Side-chain changes in a minibinder against a YncE family protein

The target is a YncE family protein from Paraburkholderia: MPIDHATHRLFVNMRDKNEVGVIDLRTRRLTAVWQVPGPSRNSAMAFDSKSGRLFIGARDPGKLYVMNASDGSIIQSLDIVNTSDDMAVDPAHHHLYITGSTGLDVVDPVGADQYAVKQHVDTFGGKTSVYIPSLQRFYVVHTKGRDAAMAGLQVFSVR

The starting minibinder is: SEEIKKESVFVTQKEVLEAFKKDKKGKITKENFNLLLALARGFSKLSPDFNFEEIKKELEKMLQ

Modelled complex:
């Protein structure tokens, strides 16, 4: 549940819905409900305070929605990894890391209102990830399966 | 600029613990500790050869 500290807002995925709830942290009241395109259910969300963009992942098929956090308008949609359960934003470089069943996507701004998948990396079916910017590390875990003979931890250096 | 530069894959508990300790001069914040702990818990559920409590003890040594 990302927080916009500058405006005292909490963003929440509305369970089993294609909606984002906006909560005013000062009053603890729901102040808006924003629609996310369907039919895929939204699951992962990240906020970039410097760009004012809210990023919403939809699972199957994998979609990324870029939302204006001021009014909930959809700026862009693009195809991403399927079953996108984890998402993190680099606050310094505006890289968006999205981990799903089909790998890891790195999404970057490429224009004023445009984003693109710039890098895709195989994660062997692993979709549990952690981003630690102070260590410049991204971690992904995977299970034993067709794509890996053993369970394992991938460690990426990021910049 | 390069977003992801290197990949290392670790499959044994010893290797995983060393991956968590790569910056031995750095302490981790409480926030970073909680993130790594969540990852370690998830990984231990996926691999029965991994001891979550042992991993947790090693991560606690890194806490600021």
């Amino acid at each position: 549940m990302p927080i916009d500290h500058a405006t005292h807002r909490l963003f929440v995925n509305m369970r089993d819905k294609n909606e984002v709830g906006v909560i005013d942290l000062r009053t603890r009241r729901l102040t808006a409900v924003w629609q996310v395109p369907g039919p895929s259910r939204n699951s992962a969300m990240a906020f970039d305070s410097k760009s004012g963009r809210l990023f919403i992942g939809a699972r199957d098929p994998g979609k990324l929605y870029v939302m204006n956090a001021s009014d909930g308008s959809i700026i862009q949609s693009l195809d991403i990894v399927n079953t996108s359960d984890d998402m993190a934003v680099d606050p310094a470089h505006h890289h968006l890391y999205i981990t799903g069943s089909t790998g890891l996507d790195v999404v970057d701004p490429v224009g004023a209102d445009q984003y693109a998948v710039k890098q895709h990396v195989d994660t062997f079916g692993g979709k549990t990830s952690v981003y630690i910017p102070s260590l410049q590390r991204f971690y992904v875990v995977h299970t034993k399966g067709r794509d890996a003979a053993m369970a394992g931890l991938q460690v990426f250096s990021v910049r | 600029s390069e977003e992801i530069k290197k990949e290392s894959v670790f499959v044994t508990q010893k290797e995983v613990l060393e991956a968590f300790k790569k910056d031995k001069k750095g302490k981790i914040t409480k926030e970073n500790f909680n993130l790594l702990l969540a990852l370690a818990r998830g990984f231990s559920k996926l691999s029965p050869d991994f001891n979550f409590e042992e991993i947790k003890k090693e991560l606690e040594k890194m806490l600021q």

Every structure here is a computed model of the two proteins together, and every outcome is a prediction, not a measurement.

Binder Phe20, in the first helix, rests against target Tyr139 and Leu153. Does F20Y outperform the starting design? No, it is predicted to underperform, and the start remains the incumbent, the best design so far. The variant's placement is too uncertain to read contacts from, though the added hydroxyl may be unwelcome in a largely nonpolar spot.

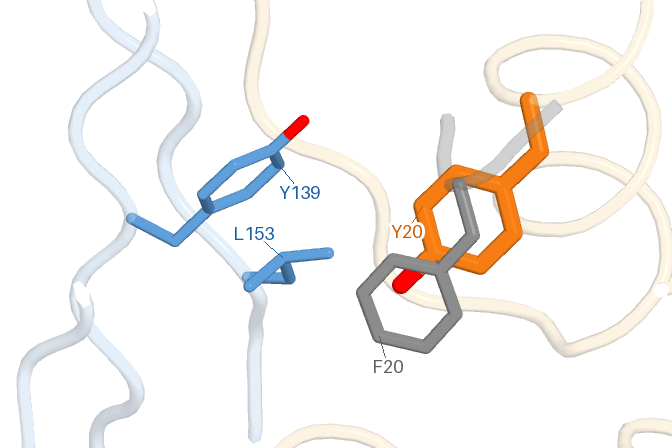
F20Y beside target Tyr139 and Leu153, with the old side chain gray, the new one orange and target residues blue. In every panel, a dashed line is a polar contact in that particular model; a bond that most other predictions lack is treated as absent in the text.

Binder Glu3, in the opening loop, touches target His95 and Val106, makes a backbone hydrogen bond with Arg159 and lies near Asp108. How would binding shift with E3K? It is predicted to strengthen, and E3K is carried forward. Lys3 keeps those contacts, forms a salt bridge with target Asp108 and reaches Lys118 and Gln119. Turning charge repulsion into attraction is the likely reason.

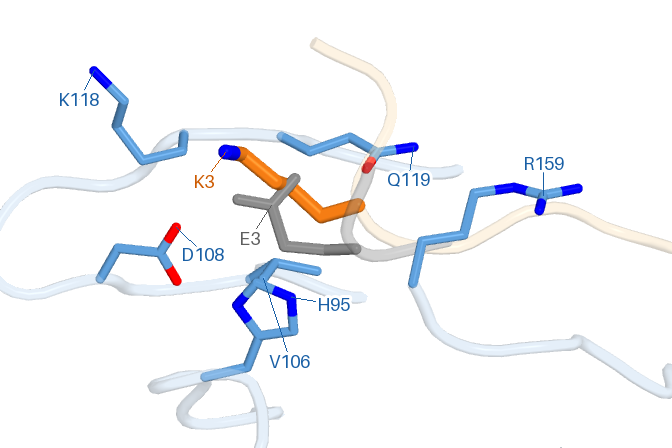
E3K with target His95, Val106, Asp108, Lys118, Gln119 and Arg159.

Binder Leu36, in the second helix, leans on target Ile132. Should L36N be considered a gain-of-binding variant? No, it loses predicted binding, so leucine stays. Asn36 has no lasting contact with the target, and its neighbors Leu35 and Leu39 lose hold of target Val130 and Val141, respectively. A short polar amide probably cannot cover this greasy patch.

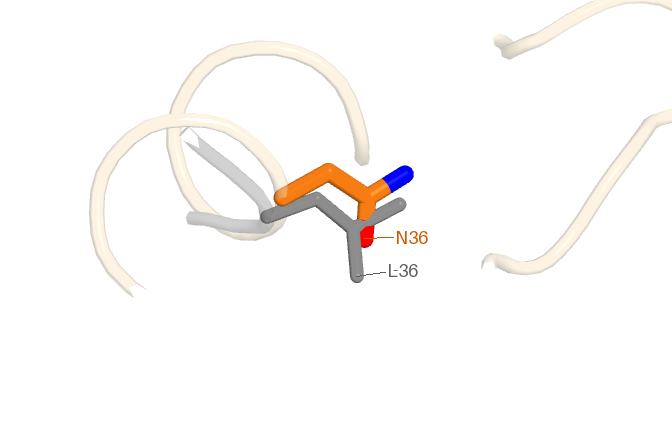
L36N, with the old binder laid onto the new pose and no target residue near enough to draw.

Binder Ala38, on the same helix, has no consistent partner on the target. Does A38K affect binding? It seems to: modeled binding improves, and the variant becomes the incumbent. Lys38 forms a salt bridge with target Asp86 and lies against Thr128 and Val130. Its length and charge apparently let it use an acid that alanine cannot reach.

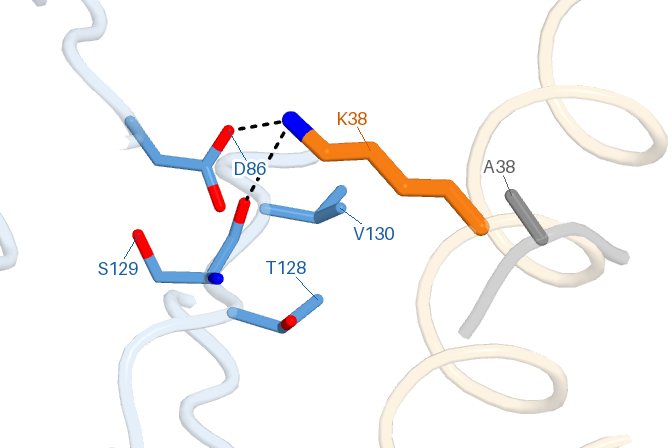
A38K with target Asp86, Thr128, Ser129 and Val130.

Binder Asp23, in the first helix, touches target Leu135, pairs with Arg137 and hydrogen-bonds to Tyr139. Is it fair to say that D23E beats the incumbent? No, predicted performance is on par, and aspartate stays. Glu23 keeps the packing and the salt bridge but drops the hydrogen bond, which suggests that this bond contributes little.

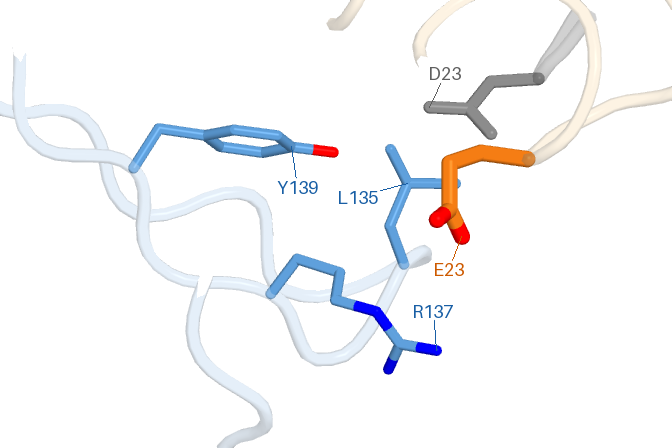
D23E with target Leu135, Arg137 and Tyr139.

Ser8, in the binder's strand, shares a backbone hydrogen bond with target Val155. What would happen to binding with S8G? It is expected to strengthen, and the mutation is kept. Gly8 makes the same bond, so the local contacts do not explain the gain. Elsewhere, binder Glu2 picks up a salt bridge with target Arg159, and packing along the strand rearranges.

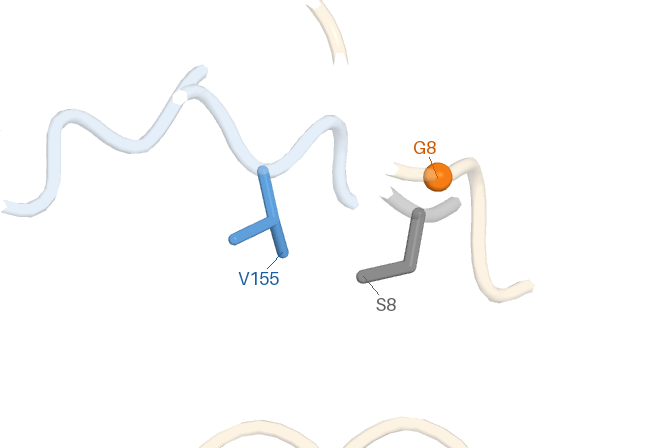
S8G beside target Val155.

Binder Ile4, also in the strand, nestles among target Tyr97, Leu104, Val106, Phe138, Phe156 and Val158, its backbone bonded to Gln119. Does I4L count as a gain? No, it is neutral in the prediction, and isoleucine stays. Leu4 meets the same residues, so this hydrophobic pocket appears to accept either shape.

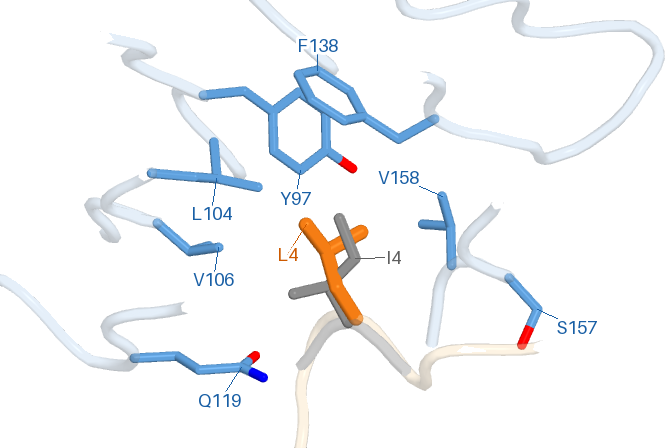
I4L among target Tyr97, Leu104, Val106, Phe138 and Val158.

Binder Asn32, in the second helix, touches target Ile132 and hydrogen-bonds to Ser134. Does N32Y make a difference? It seems to: predicted binding weakens, and the incumbent stands. Tyr32 lies against target Ile132 and Pro133, but the bond to Ser134 is gone. The ring's packing probably fails to repay the loss of a well-placed polar contact.

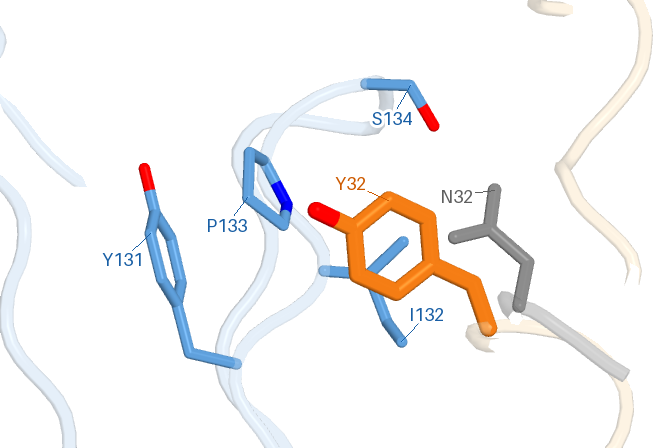
N32Y with target Tyr131, Ile132, Pro133 and Ser134.

In the current incumbent, binder Asp23 only grazes target Leu135 and Arg137. Does D23Q outperform it? No, the two are computed to be on par, so the mutation is set aside. Gln23 settles against target Leu135. Removing the charge has no clear cost, which suggests that pairing with target Arg137 is dispensable.

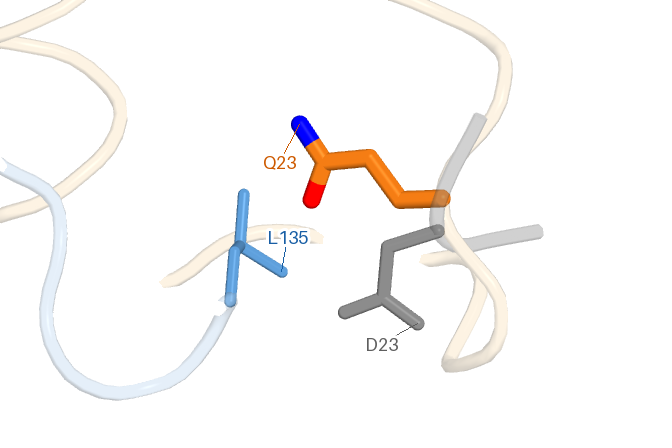
D23Q beside target Leu135.

Lys5, in the binder's strand, bonds backbone to backbone with target Ser157 and sits near the similarly positive Arg159. How would binding respond to K5V? It is not predicted to shift, and lysine stays. Val5 keeps the backbone bond and touches target Arg159, while binder Glu2 loses its salt bridge to that arginine. The effects may cancel, or the repulsion may be mild to begin with.

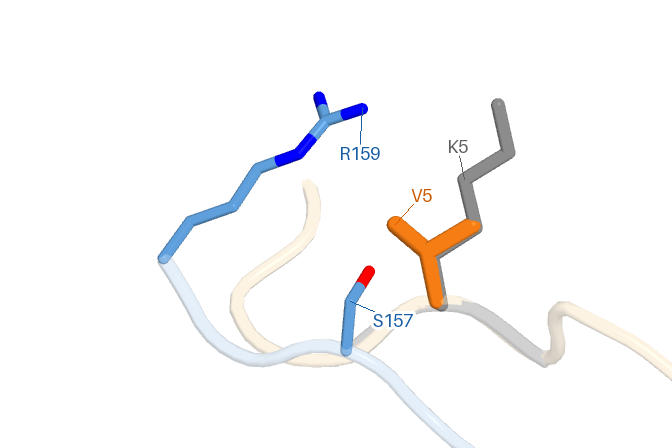
K5V with target Ser157 and Arg159.

Binder Phe43, in the second helix, covers target Val141, Ala151 and Gly152. Is F43L a gain-of-binding variant? Yes, it gains predicted binding and takes over as the incumbent. Leu43 gives up target Ala151 and keeps the others. Meanwhile, binder Lys38 adds a hydrogen bond to the backbone of target Ser129, and binder Leu39 reaches target Leu153. Removing the bulky ring may let the helix seat better.

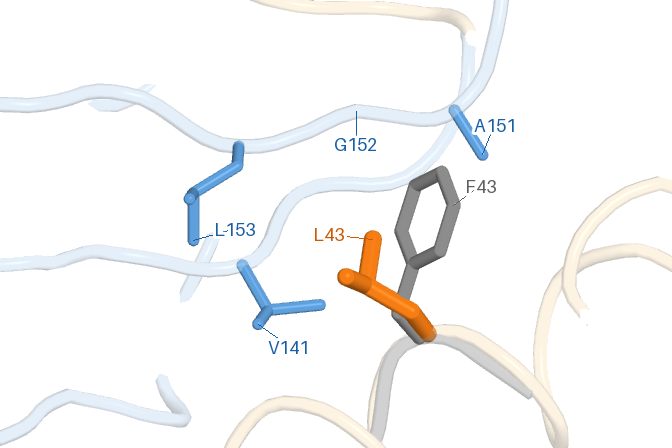
F43L with target Val141, Ala151, Gly152 and Leu153.

Binder Ile4 fills its hydrophobic pocket, while Phe10, farther along the strand, touches target Val155 and pairs with the backbone of Leu153. Does I4N+F10L alter binding? It seems to: modeled binding weakens, and neither mutation is kept. Leu10 preserves the old contacts. Asn4 finds hydrogen bonds to target Gln119 and Arg159 but leaves Tyr97, Leu104, Val106 and Phe156, and binder Lys3 loses its salt bridge. A polar residue at the pocket is the likelier culprit, although the pair does not isolate it.

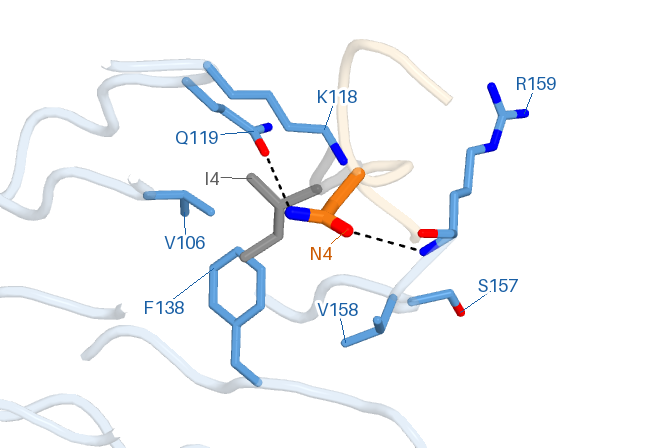
I4N, from I4N+F10L, with target Val106, Gln119, Phe138, Val158 and Arg159.

With Leu43 now in the binder, Ile4 still occupies the pocket around target Leu104, Val106 and Phe156. Does I4L beat the incumbent in this setting? No, predicted performance is again level, and isoleucine stays. Leu4 reproduces its contacts, supporting the idea that hydrophobic bulk matters more here than where the side chain branches.

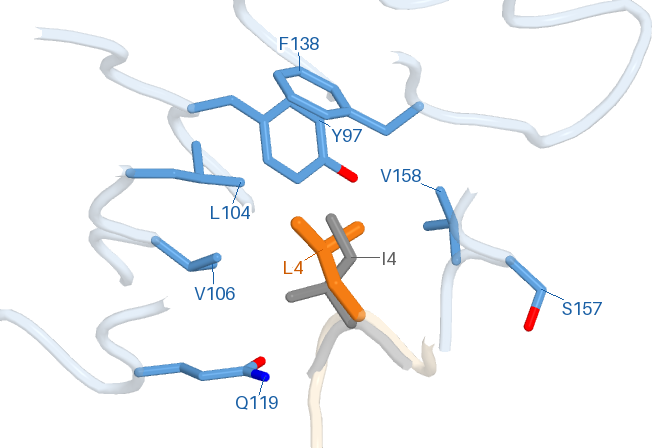
I4L with target Tyr97, Leu104, Val106, Gln119, Phe138 and Val158.

On the binder's second helix, Leu36 contacts target Ile132, and Gly42 just brushes target Val141. How would binding shift with L36F+G42K? It is predicted to strengthen, and both mutations are carried forward. Phe36 spans target Ile132 and Tyr139, while Lys42 lies along target Thr128 and Val141 without forming a salt bridge. Both larger side chains plausibly bury more surface, but neither can be credited alone.

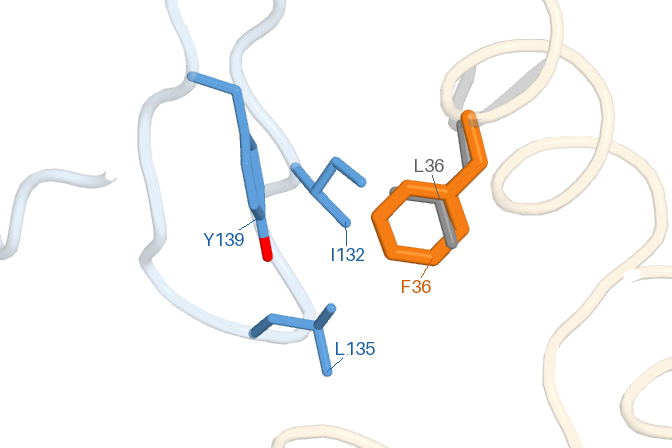
L36F, from L36F+G42K, with target Ile132, Leu135 and Tyr139.

Binder Leu46, toward the end of that helix, rests on target Thr143. Should L46F be counted as a gain? No, its computed effect is neutral, and leucine stays. Phe46 extends to target Val141 and His142, but binder Lys38 and Leu39 slip off target Val130 and Leu153, respectively. Packing seems to be traded from one part of the helix to another.

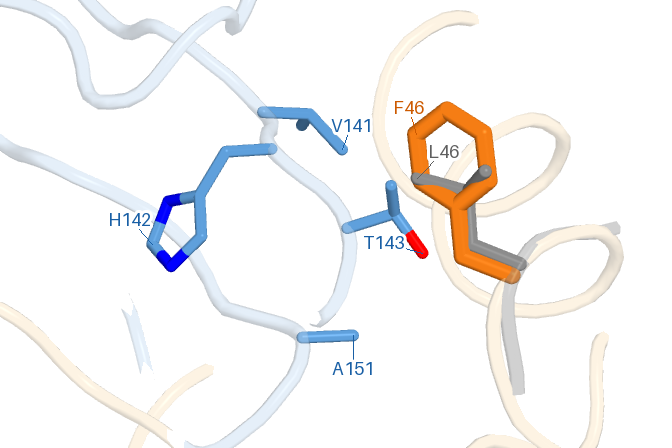
L46F with target Val141, His142, Thr143 and Ala151.

Binder Leu35, earlier in the helix, sits against target Val130 and Ile132. Does L35F affect binding? It doesn't appear to in the model, so the incumbent is unchanged. Phe35 touches the same residues, and no other contacts change. Leucine probably already covers what this patch has to offer.

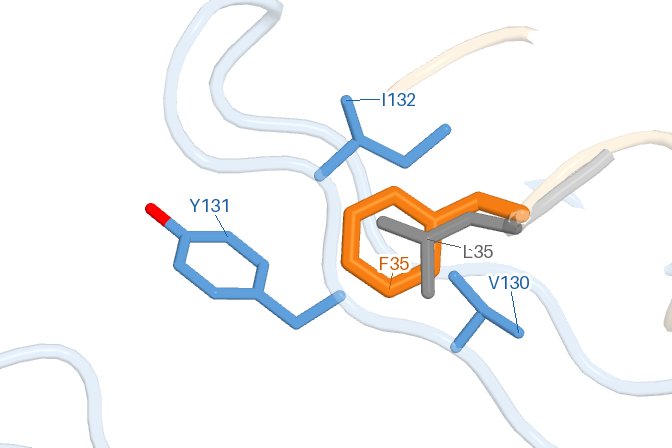
L35F with target Val130, Tyr131 and Ile132.

Binder Leu43 meets target Val141 and Gly152. Is it fair to say that L43M outperforms the incumbent? No, it is predicted to be on par, and leucine stays. Met43 holds on to target Val141 and exchanges Gly152 for Leu153. A medium-sized, nonaromatic hydrophobic residue of either kind seems to suit the site.

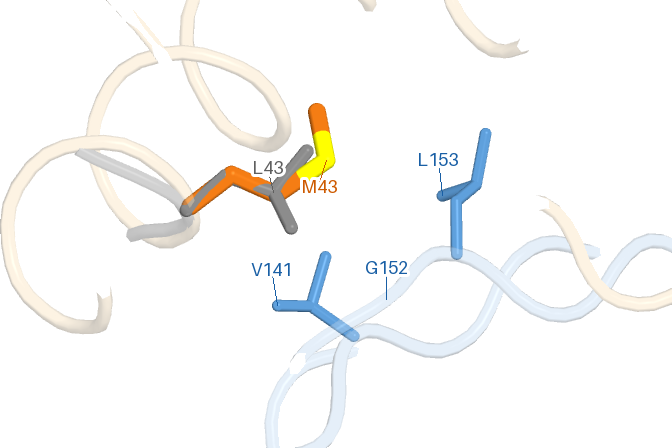
L43M with target Val141, Gly152 and Leu153.

Binder Phe50, in the loop after the second helix, makes only glancing contact with target Ala151. What would F50D do to binding? It is predicted to weaken it sharply, and the mutation is dropped. Asp50 has no stable target contact, and the binder shifts position. Its Val16 and Phe20 leave target Leu153, and its Leu35 leaves target Val130, while new contacts form through binder Phe36 and Phe52. The small original contact cannot explain so large a loss. The ring may instead support the binder's own fold, a job a charged side chain would do poorly.

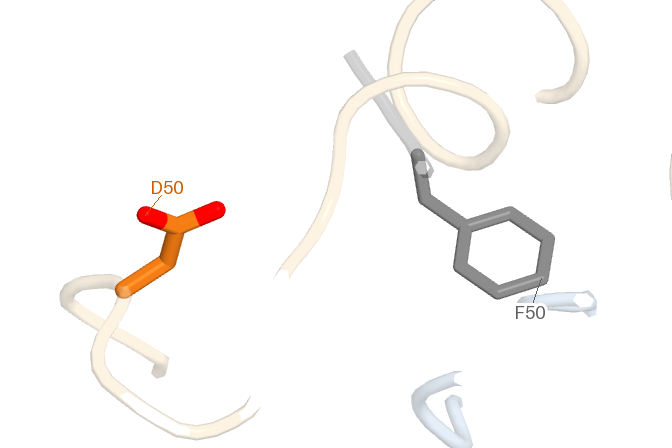
F50D, with the old binder laid onto the new pose and no target residue near enough to draw.

The best design overall carries E3K+S8G+L36F+A38K+G42K+F43L. It is predicted to bind far better than the start, and its interface is modeled with confidence. Its sequence is: SEKIKKEGVFVTQKEVLEAFKKDKKGKITKENFNLFLKLARKLSKLSPDFNFEEIKKELEKMLQ

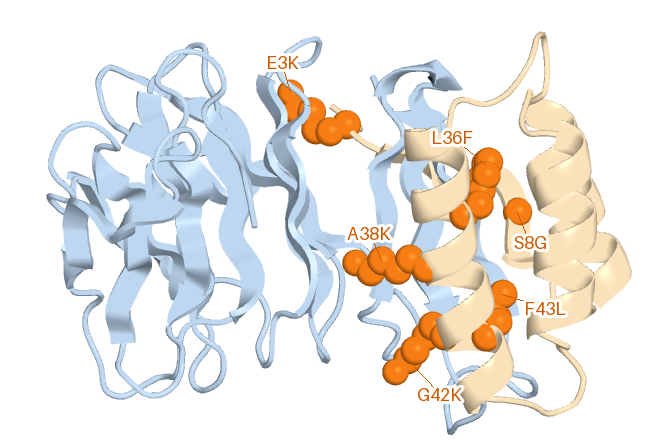
The final complex, with the target pale blue, the binder pale orange and side chains that differ from the start as orange spheres.

The predictions favor a binder whose strand pairs with the target backbone at Leu153, Val155 and Ser157, with isoleucine or leucine at binder position 4 filling the nearby pocket. They prefer glycine to serine at position 8, for unclear reasons. They also favor lysines at binder positions 3 and 38, facing target Asp108 and Asp86, and asparagine at 32 to bond with target Ser134.

Over target Val130, Ile132, Tyr139, Val141 and Leu153, the models favor a hydrophobic helical face. On the binder, that means leucine or phenylalanine at 35, leucine or methionine at 43, and Phe36 together with Lys42, all around an unchanged Leu39. Binder positions 5, 23 and 46 are indifferent to the replacements tried. The changes to avoid, by these predictions, are an acid at 3, tyrosine at 20 or 32, asparagine at 36 and probably at 4, and above all aspartate in place of Phe50, however little that residue touches the target.